# Reading a nanobody interface on a GYD domain protein

The target is a GYD domain-containing protein from a Chloroflexota bacterium, and the binder is a 121-residue nanobody. Every structure and binding outcome here is a computer prediction, not a measurement.

Target sequence: MVRHRLHFVVALGRYNEGVQWVREMNEACRKAGCVEGRLWAIGFGNTNECVLEYEYPDIATMDSDVTKFQSTAETMAIFRRGTQVRAPEHWPWDELLVEAPLLA

Starting nanobody: QVQLVESGGGSVQAGGSLRLSCAASLYTFSKIAYAWFRQAPGKGDERVAVISSDGSSTNYADSVKGRFTISQDNAKNTVYLQMNSLKPEDTALYYCAGGSNPKYAIFMLLWGQGTQVTVSS

The predicted pose of the binder on its target:
């Protein structure tokens, strides 16, 4: 199991625009046959902290999915627009998590 | 607000040259990788060129190898794309992107607004 997490802060007063951006991303992903993201709100911490999470069964499936994502003009246009809703004083960052085996 | 700003786009005849610039903030410039992506009308993004965060490694799409050069100037916090021997198929909106993993656009979280390059035959 592989998870890609995008950490960002939506600009104060614009949280609903951030949610709408994620909805548009997910519709574009669905049309392209790509994995849809799940939006997490931070339960406590900075106002409007968010995590957008994509989950894949393995790295190969992720590579195929993100290649389709990138090859589609609509997905890329919407993805780049995310810059406009983020708080400029909070740098976005991401992480890739790979499930660690618990075997002995 | 956009933290990367592209410039240097324009119209040029085939065989010509252009140099694109991407200005970045000082305290993030040398800690992340930079890439140029381009989007031709009705198409997705193509990763054109990549430079590693320390400037030691570059990579190019096969379609531009030998014609395009990515570079950086730490004193000016600027990434450049020198484009020589331009062809009509290089016509696209060119974006500068920054992040920790330039393999795919979704891993690049900093984007400029884009600069148009038009190459006429």
């Amino acid at each position: 199991m592989v998870r890609h997490r995008l950490h960002f802060v939506v600009a104060l007063g614009r949280y609903n625009e951030g949610v709408q951006w994620v909805r548009e991303m997910n519709e574009a992903c669905r049309k392209a046959g790509c994995v849809e993201g799940r939006l997490w709100a931070i339960g406590f911490g900075n106002t409007n902290e968010c995590v957008l999470e994509y989950e894949y069964p393995d790295i190969a499936t992720m590579d195929s999915d993100v290649t389709k994502f990138q090859s589609t003009a609509e997905t890329m246009a919407i993805f780049r627009r995310g810059t406009q809703v983020r708080a400029p004083e909070h740098w976005p960052w991401d992480e890739l998590l790979v499930e660690a085996p618990l075997l002995a | 607000q956009v933290q990367l700003v592209e410039s240097g786009g324009g119209s040029v005849q085939a065989g010509g040259s252009l140099r694109l610039s991407c200005a970045a903030s000082l305290y993030t410039f040398s800690k992340i990788a930079y890439a140029w992506f381009r989007q031709a009308p009705g198409k997705g993004d193509e990763r054109v060129a990549v430079i590693s965060s320390d400037g030691s490694s570059t990579n190019y799409a096969d379609s531009v190898k030998g014609r395009f050069t990515i570079s950086q100037d730490n004193a000016k916090n600027t990434v450049y794309l020198q484009m020589n021997s331009l062809k009509p198929e290089d016509t696209a909106l060119y974006y500068c992107a920054g992040g920790s993993n330039p393999k795919y656009a979704i891993f690049m979280l900093l984007w400029g607004q884009g600069t148009q390059v038009t190459v006429s035959s």

Residues are numbered sequentially along each chain, without an antibody numbering scheme.

The nanobody's CDR3 loop lies across the target's helices (Met62, Val66, Phe69, Met76, Phe79) and strands (His4, Leu6, Tyr54, Trp93, Asp94). CDR1 leans on target Trp91. From the framework, Gln39, Asp45, Tyr95 and Trp111 gather around target Arg80, with Asp45 forming a salt bridge.

Each design swaps residues in the template, the best nanobody so far, and is compared with it. Only a predicted improvement replaces the template.

## CDR3 around Val66 and His4

Problem: Relative to the starting template, would Y104S be expected to raise or lower binding?

Solution: Most likely lower it, and sharply. The binder's Tyr104 rests against target Val66, and with serine the model finds no reliable complex. A small polar side chain probably covers this hydrophobic spot poorly.

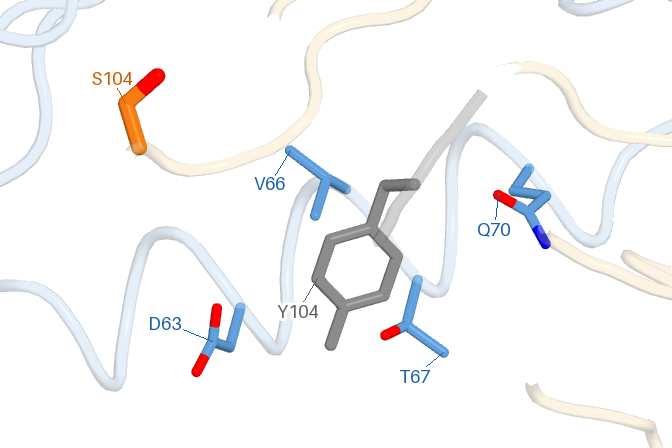
Y104S overlaid on the template's pose near target Val66 and Gln70, with the old side chain gray, the new one orange and target residues blue. Throughout, dashed lines are the polar contacts of just the one model drawn; only those that persist from model to model count as bonds in the text.

Problem: Determine whether predicted binding rises after F107L.

Solution: No, it falls steeply. The binder's Phe107 touches target His4 and Met62, whereas the leucine version has no dependable placement. Keeping this position hydrophobic is apparently not enough.

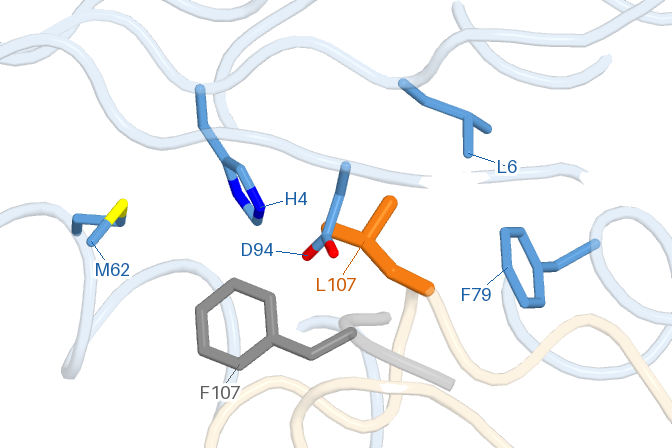
F107L beside target His4, Met62 and Asp94.

Problem: Is predicted binding gained or reduced with Y104V, I106L and F107S together?

Solution: Gained, and all three enter the template. Val104 keeps the contact with target Val66. Leu106 holds target Tyr54, Phe69 and Phe79 but lets go of His4 and Val66. Ser107 trades the ring's contacts for a hydrogen bond to target Asp94.

Elsewhere, binder Leu26 reaches target Trp91, Lys103 loses its salt bridge to target Asp63, and Leu109 leaves Asp94. A hydroxyl plausibly suits that acidic neighbor, but no single swap can take the credit.

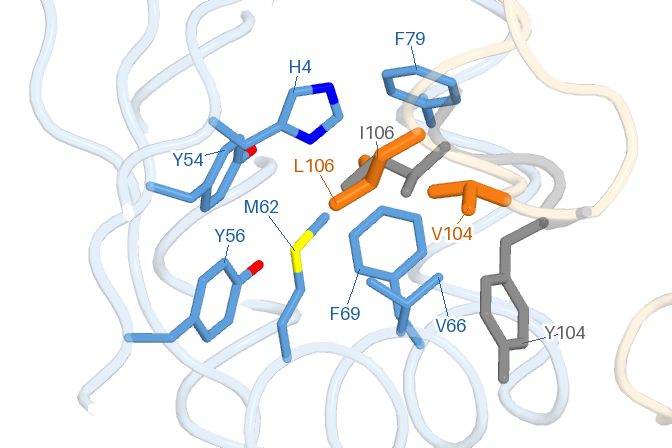
I106L and Y104V among target Tyr54, Val66, Phe69 and Phe79.

Problem: Is the combination of V104L, A105S and M108W expected to be affinity-enhancing or affinity-reducing?

Solution: Expected to be reducing. Leu104 shifts from target Val66 to Met62. Ser105 hydrogen-bonds to target Gln70 but loses alanine's contact with Met76. Trp108, like the methionine before it, only grazes target Phe79. Binder Gln39 also gains a hydrogen bond to the backbone of target Ala73, yet the new polar contacts seem not to offset the disturbed packing.

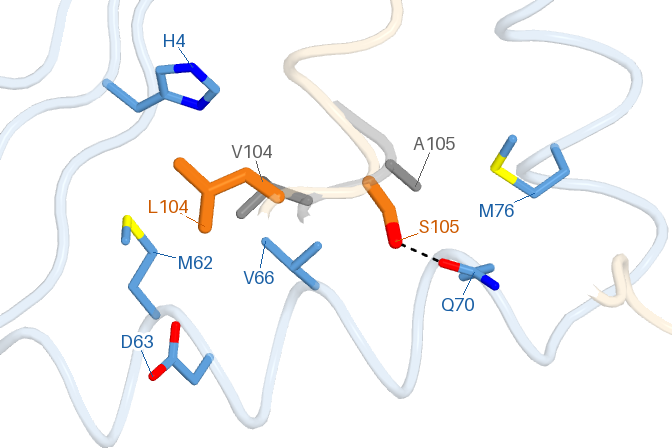
A105S and V104L near target Met62, Val66, Gln70 and Met76.

## CDR3 between the strands and helices

Problem: In short, what is the expected effect of L109I on binding?

Solution: Expected to diminish it. The binder's Leu109 nestles among target Leu6, Phe79, Pro92 and Trp93, and its backbone hydrogen-bonds to Arg86. Isoleucine loses Phe79 and that bond, while binder Leu26 leaves target Trp91. Branching closer to the backbone probably fits this site less well.

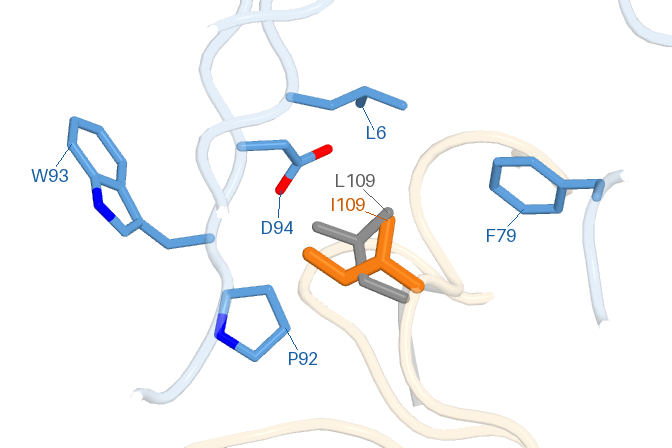
L109I among target Leu6, Phe79, Pro92 and Trp93.

Problem: Would A105I be expected to raise or lower binding relative to the template?

Solution: Raise it, most likely, so Ile105 joins the template. Alanine reaches only target Gln70 and Met76. Isoleucine keeps both and adds Val66 and Phe69, and the neighboring Leu106 regains Val66. Its shape appears to fill hydrophobic space that a methyl group leaves open.

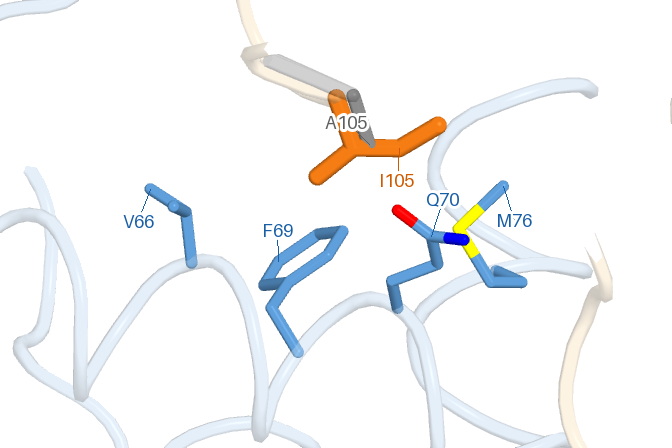
A105I against target Val66, Phe69, Gln70 and Met76.

Problem: Determine whether predicted binding rises after F29V, L106D and S107K.

Solution: No, it drops a long way, with no credible complex. In the template, Phe29 touches target Trp91, Leu106 sits among aromatic rings, and Ser107 hydrogen-bonds to target His4 and Asp94. Burying aspartate's charge among those rings is a likely cost, although the other swaps may contribute.

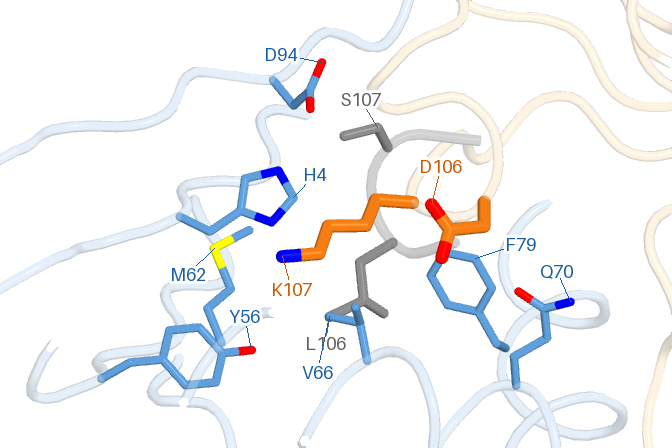
L106D and S107K overlaid on the template's pose near target His4, Val66, Phe79 and Asp94.

Problem: Is predicted binding gained or reduced with I32Y, I105F and L109I?

Solution: Greatly reduced, and the model cannot settle on an arrangement. Larger rings replace Ile32, which touches target Trp91, and Ile105, which fits against the helices. Crowding is possible, and L109I is already unfavorable alone in an earlier template.

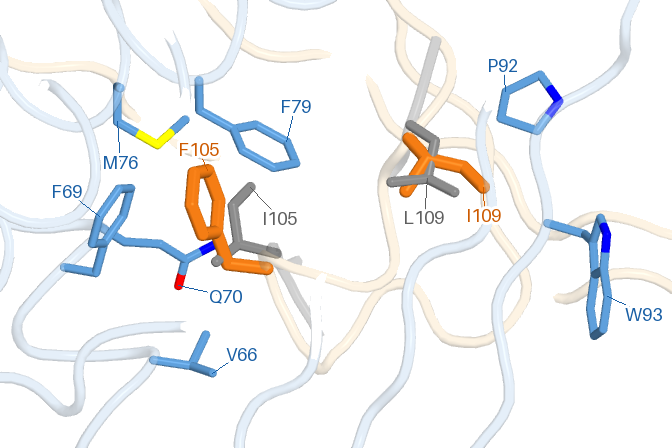
I105F and L109I near target Val66, Phe69, Phe79 and Trp93.

Problem: Is I105L expected to enhance or reduce affinity?

Solution: Expected to reduce it severely. Leucine keeps isoleucine's contacts with target Val66, Phe69, Gln70 and Met76, and even adds Phe79. The contacts do not explain the loss, a reminder that touching more residues need not mean a better fit.

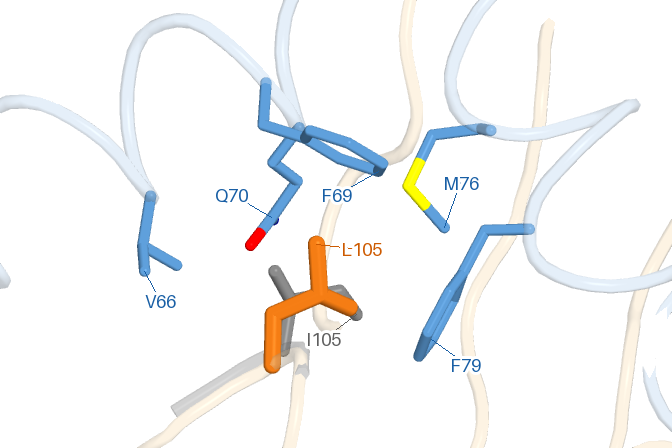
I105L beside target Val66, Phe69, Gln70, Met76 and Phe79.

Problem: Briefly, what should S107L do to predicted binding?

Solution: Diminish it drastically, leaving no trustworthy pose. Leucine's side chain cannot make Ser107's hydrogen bonds to target His4 and Asp94. It has now fared badly in place of both phenylalanine and serine, suggesting that a branched hydrocarbon is a poor match here.

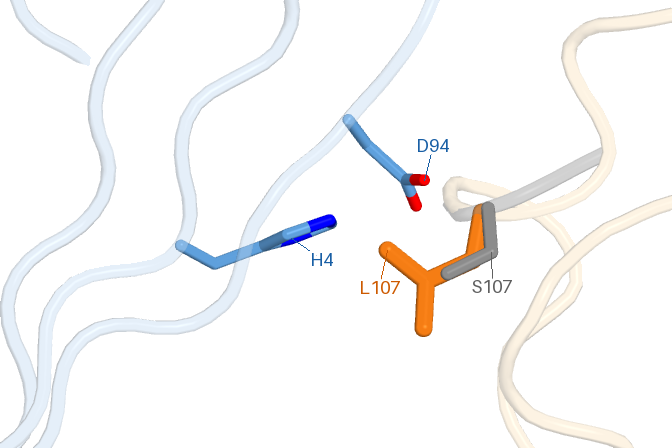
S107L next to target His4 and Asp94.

## The surface around Trp91 and Pro92

Problem: Compared with the template, would L109V be expected to raise or lower binding?

Solution: Lower it, most likely. Valine retains target Pro92 but loses Leu6, Phe79 and Trp93. Like isoleucine it branches early, and being shorter it seems unable to reach across the site.

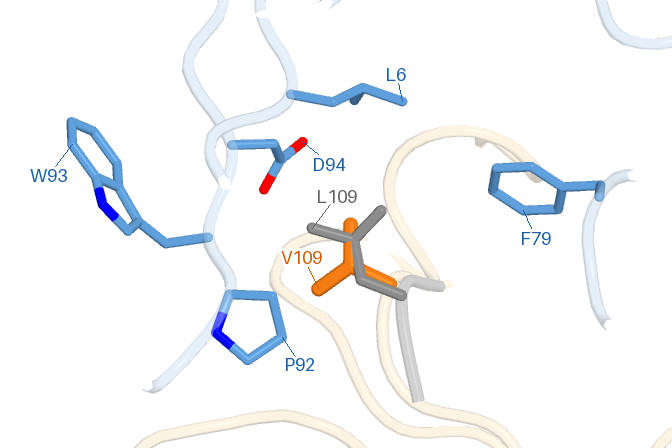
L109V near target Leu6, Phe79, Pro92 and Trp93.

Problem: Determine whether predicted binding rises after L110I.

Solution: No, it stays about flat, and the template keeps Leu110. Both side chains lie against target Trp91 and Pro92. This position seems less particular about branching than its neighbor, 109.

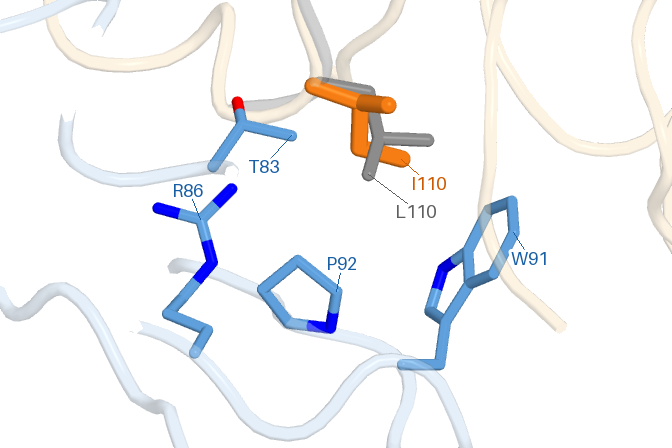
L110I beside target Trp91 and Pro92.

Problem: Is predicted binding gained or reduced with L106F, S107F and L109F?

Solution: Heavily reduced, with no convincing complex. Both leucines touch target Phe79, so larger rings may compete for room, while Phe107 gives up serine's hydrogen bonds. The starting design accommodates Phe107, so its effect may depend on its neighbors.

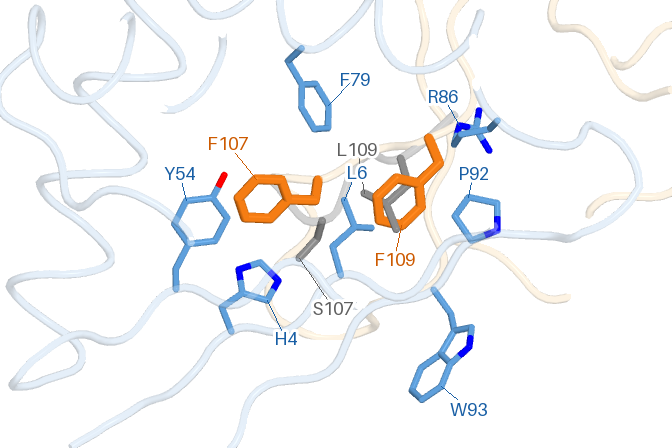
L109F and S107F near target His4, Leu6, Phe79 and Trp93.

Problem: Are I32V, I105L and L110M together expected to be affinity-enhancing or affinity-reducing?

Solution: Expected to be strongly reducing. Val32 still meets target Trp91, Met110 still meets Trp91 and Pro92, and Leu105 keeps isoleucine's partners. Binder Ser107 does lose its hydrogen bond to target His4. I105L is the leading suspect, since it causes a large predicted drop alone.

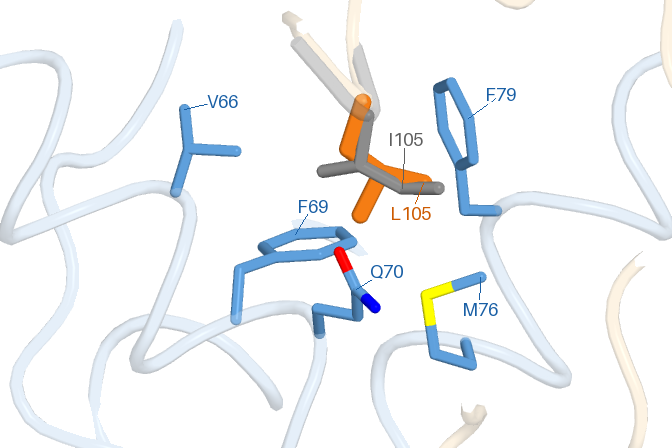
I105L among target Val66, Phe69, Gln70 and Met76.

## The patch around Tyr54, Phe69 and Phe79

Problem: What is the expected effect of L106H on binding?

Solution: Essentially none, so Leu106 stays. Histidine keeps target Tyr54, Val66, Phe69 and Phe79 and adds Leu6, while binder Leu109 loses Phe79. A compact ring, probably uncharged, seems an adequate substitute among these aromatic residues.

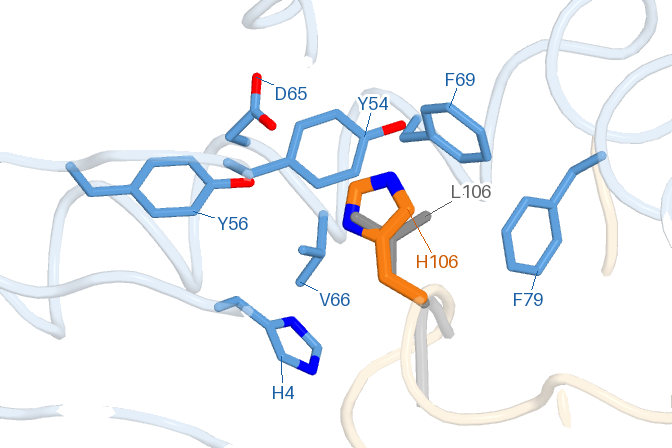
L106H among target Tyr54, Val66, Phe69 and Phe79.

Problem: Relative to the template, would F29Y, S30T and L106G be expected to raise or lower binding?

Solution: Most likely lower it by a wide margin, and no reliable pose emerges. The binder's Phe29 touches target Trp91, and Ser30 has no consistent partner. Glycine removes the entire side chain from the aromatic patch and may loosen the loop, a plausible but unisolated cause.

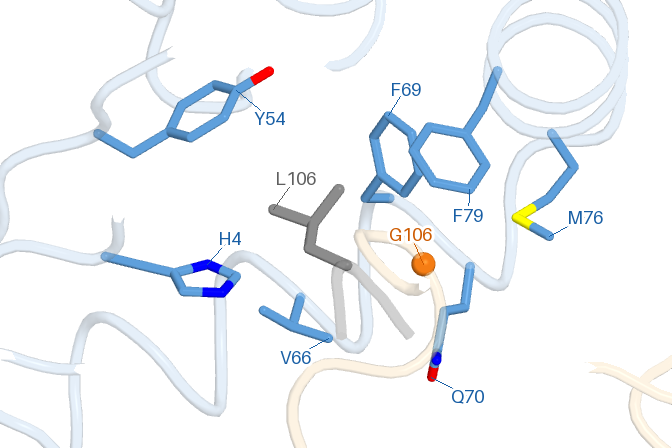
L106G near target Tyr54, Val66, Phe69 and Phe79.

Problem: Determine whether predicted binding rises after I105L, M108N and L109R.

Solution: No, it falls sharply, and the placement becomes uncertain. Met108 only brushes target Phe79, but arginine at 109 brings a long, charged side chain to a hydrophobic site. Its cost cannot be separated from that of I105L, which could account for the drop alone.

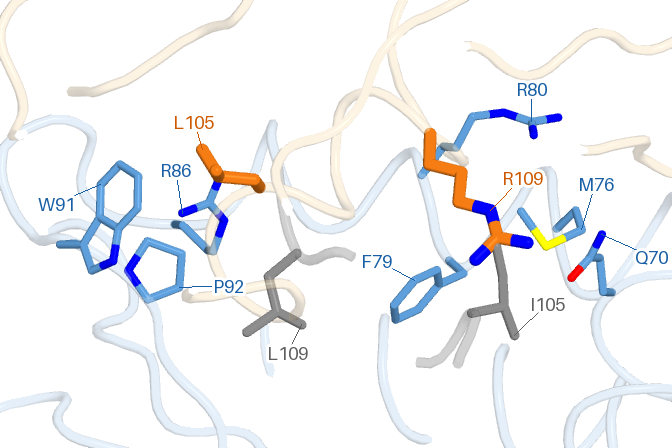
L109R and I105L overlaid on the template's pose near target Met76, Phe79, Arg86 and Pro92.

Problem: Is predicted binding gained or reduced with I32Y, I105P and L106F?

Solution: Much reduced. Tyr32 keeps target Trp91 and adds a hydrogen bond to Pro92's backbone, and binder Gln39 meets target Ala73. However, Pro105 loses target Phe69 and Met76, Phe106 exchanges Val66 for Met25, and Leu109 loses Phe79. The disturbed CDR3 packing probably outweighs the additions.

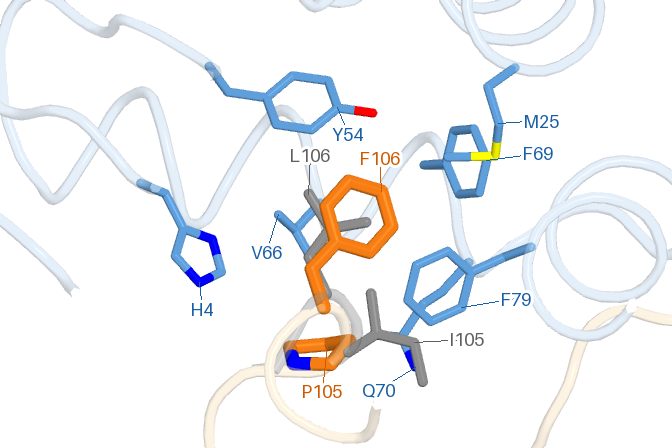
L106F and I105P near target Met25, Tyr54, Val66, Phe69 and Phe79.

## The whole interface

The best design carries Y104V, A105I, I106L and F107S. Its predicted binding is far better than the starting nanobody's, and its interface is modelled with confidence.

Final nanobody: QVQLVESGGGSVQAGGSLRLSCAASLYTFSKIAYAWFRQAPGKGDERVAVISSDGSSTNYADSVKGRFTISQDNAKNTVYLQMNSLKPEDTALYYCAGGSNPKVILSMLLWGQGTQVTVSS

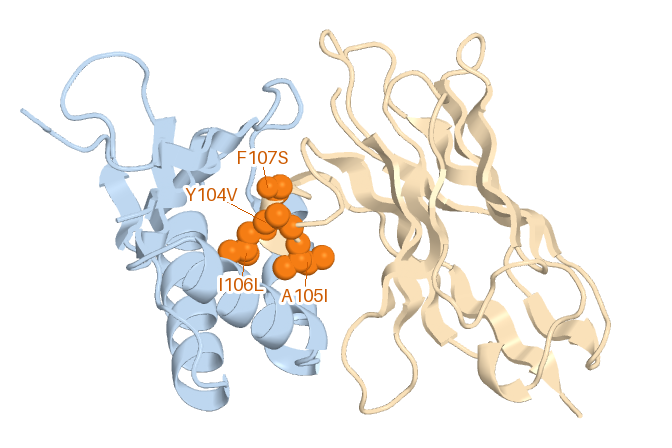
The final complex, with the target pale blue, the binder pale orange and side chains that differ from the start as orange spheres.

The predictions favor a closely fitted, mostly hydrophobic CDR3. Val104 covers target Val66, and Ile105, the only single swap predicted to help, spans Val66, Phe69, Gln70 and Met76. Position 106 takes leucine or histidine against target Tyr54, Phe69 and Phe79. A small, polar Ser107 bonds to target His4 and Asp94. Position 109 prefers leucine's reach toward target Leu6, Phe79 and Trp93, while 110 accepts leucine or isoleucine beside Trp91 and Pro92.

Around that core, the binder's Thr28, Phe29 and Ile32 meet target Trp91, and Gln39, Asp45, Tyr95 and Trp111 surround Arg80. These contacts are sensible to preserve, though none is tested alone.

The predictions argue against serine at 104, leucine at 105 or 107, and isoleucine or valine at 109. Combinations that bring charge, glycine, proline or extra phenylalanines into the CDR3 core also fare badly, with less certainty about which swap is responsible. Above all, the predictions favor the particular shape that fits each site over simply adding bulk or contacts.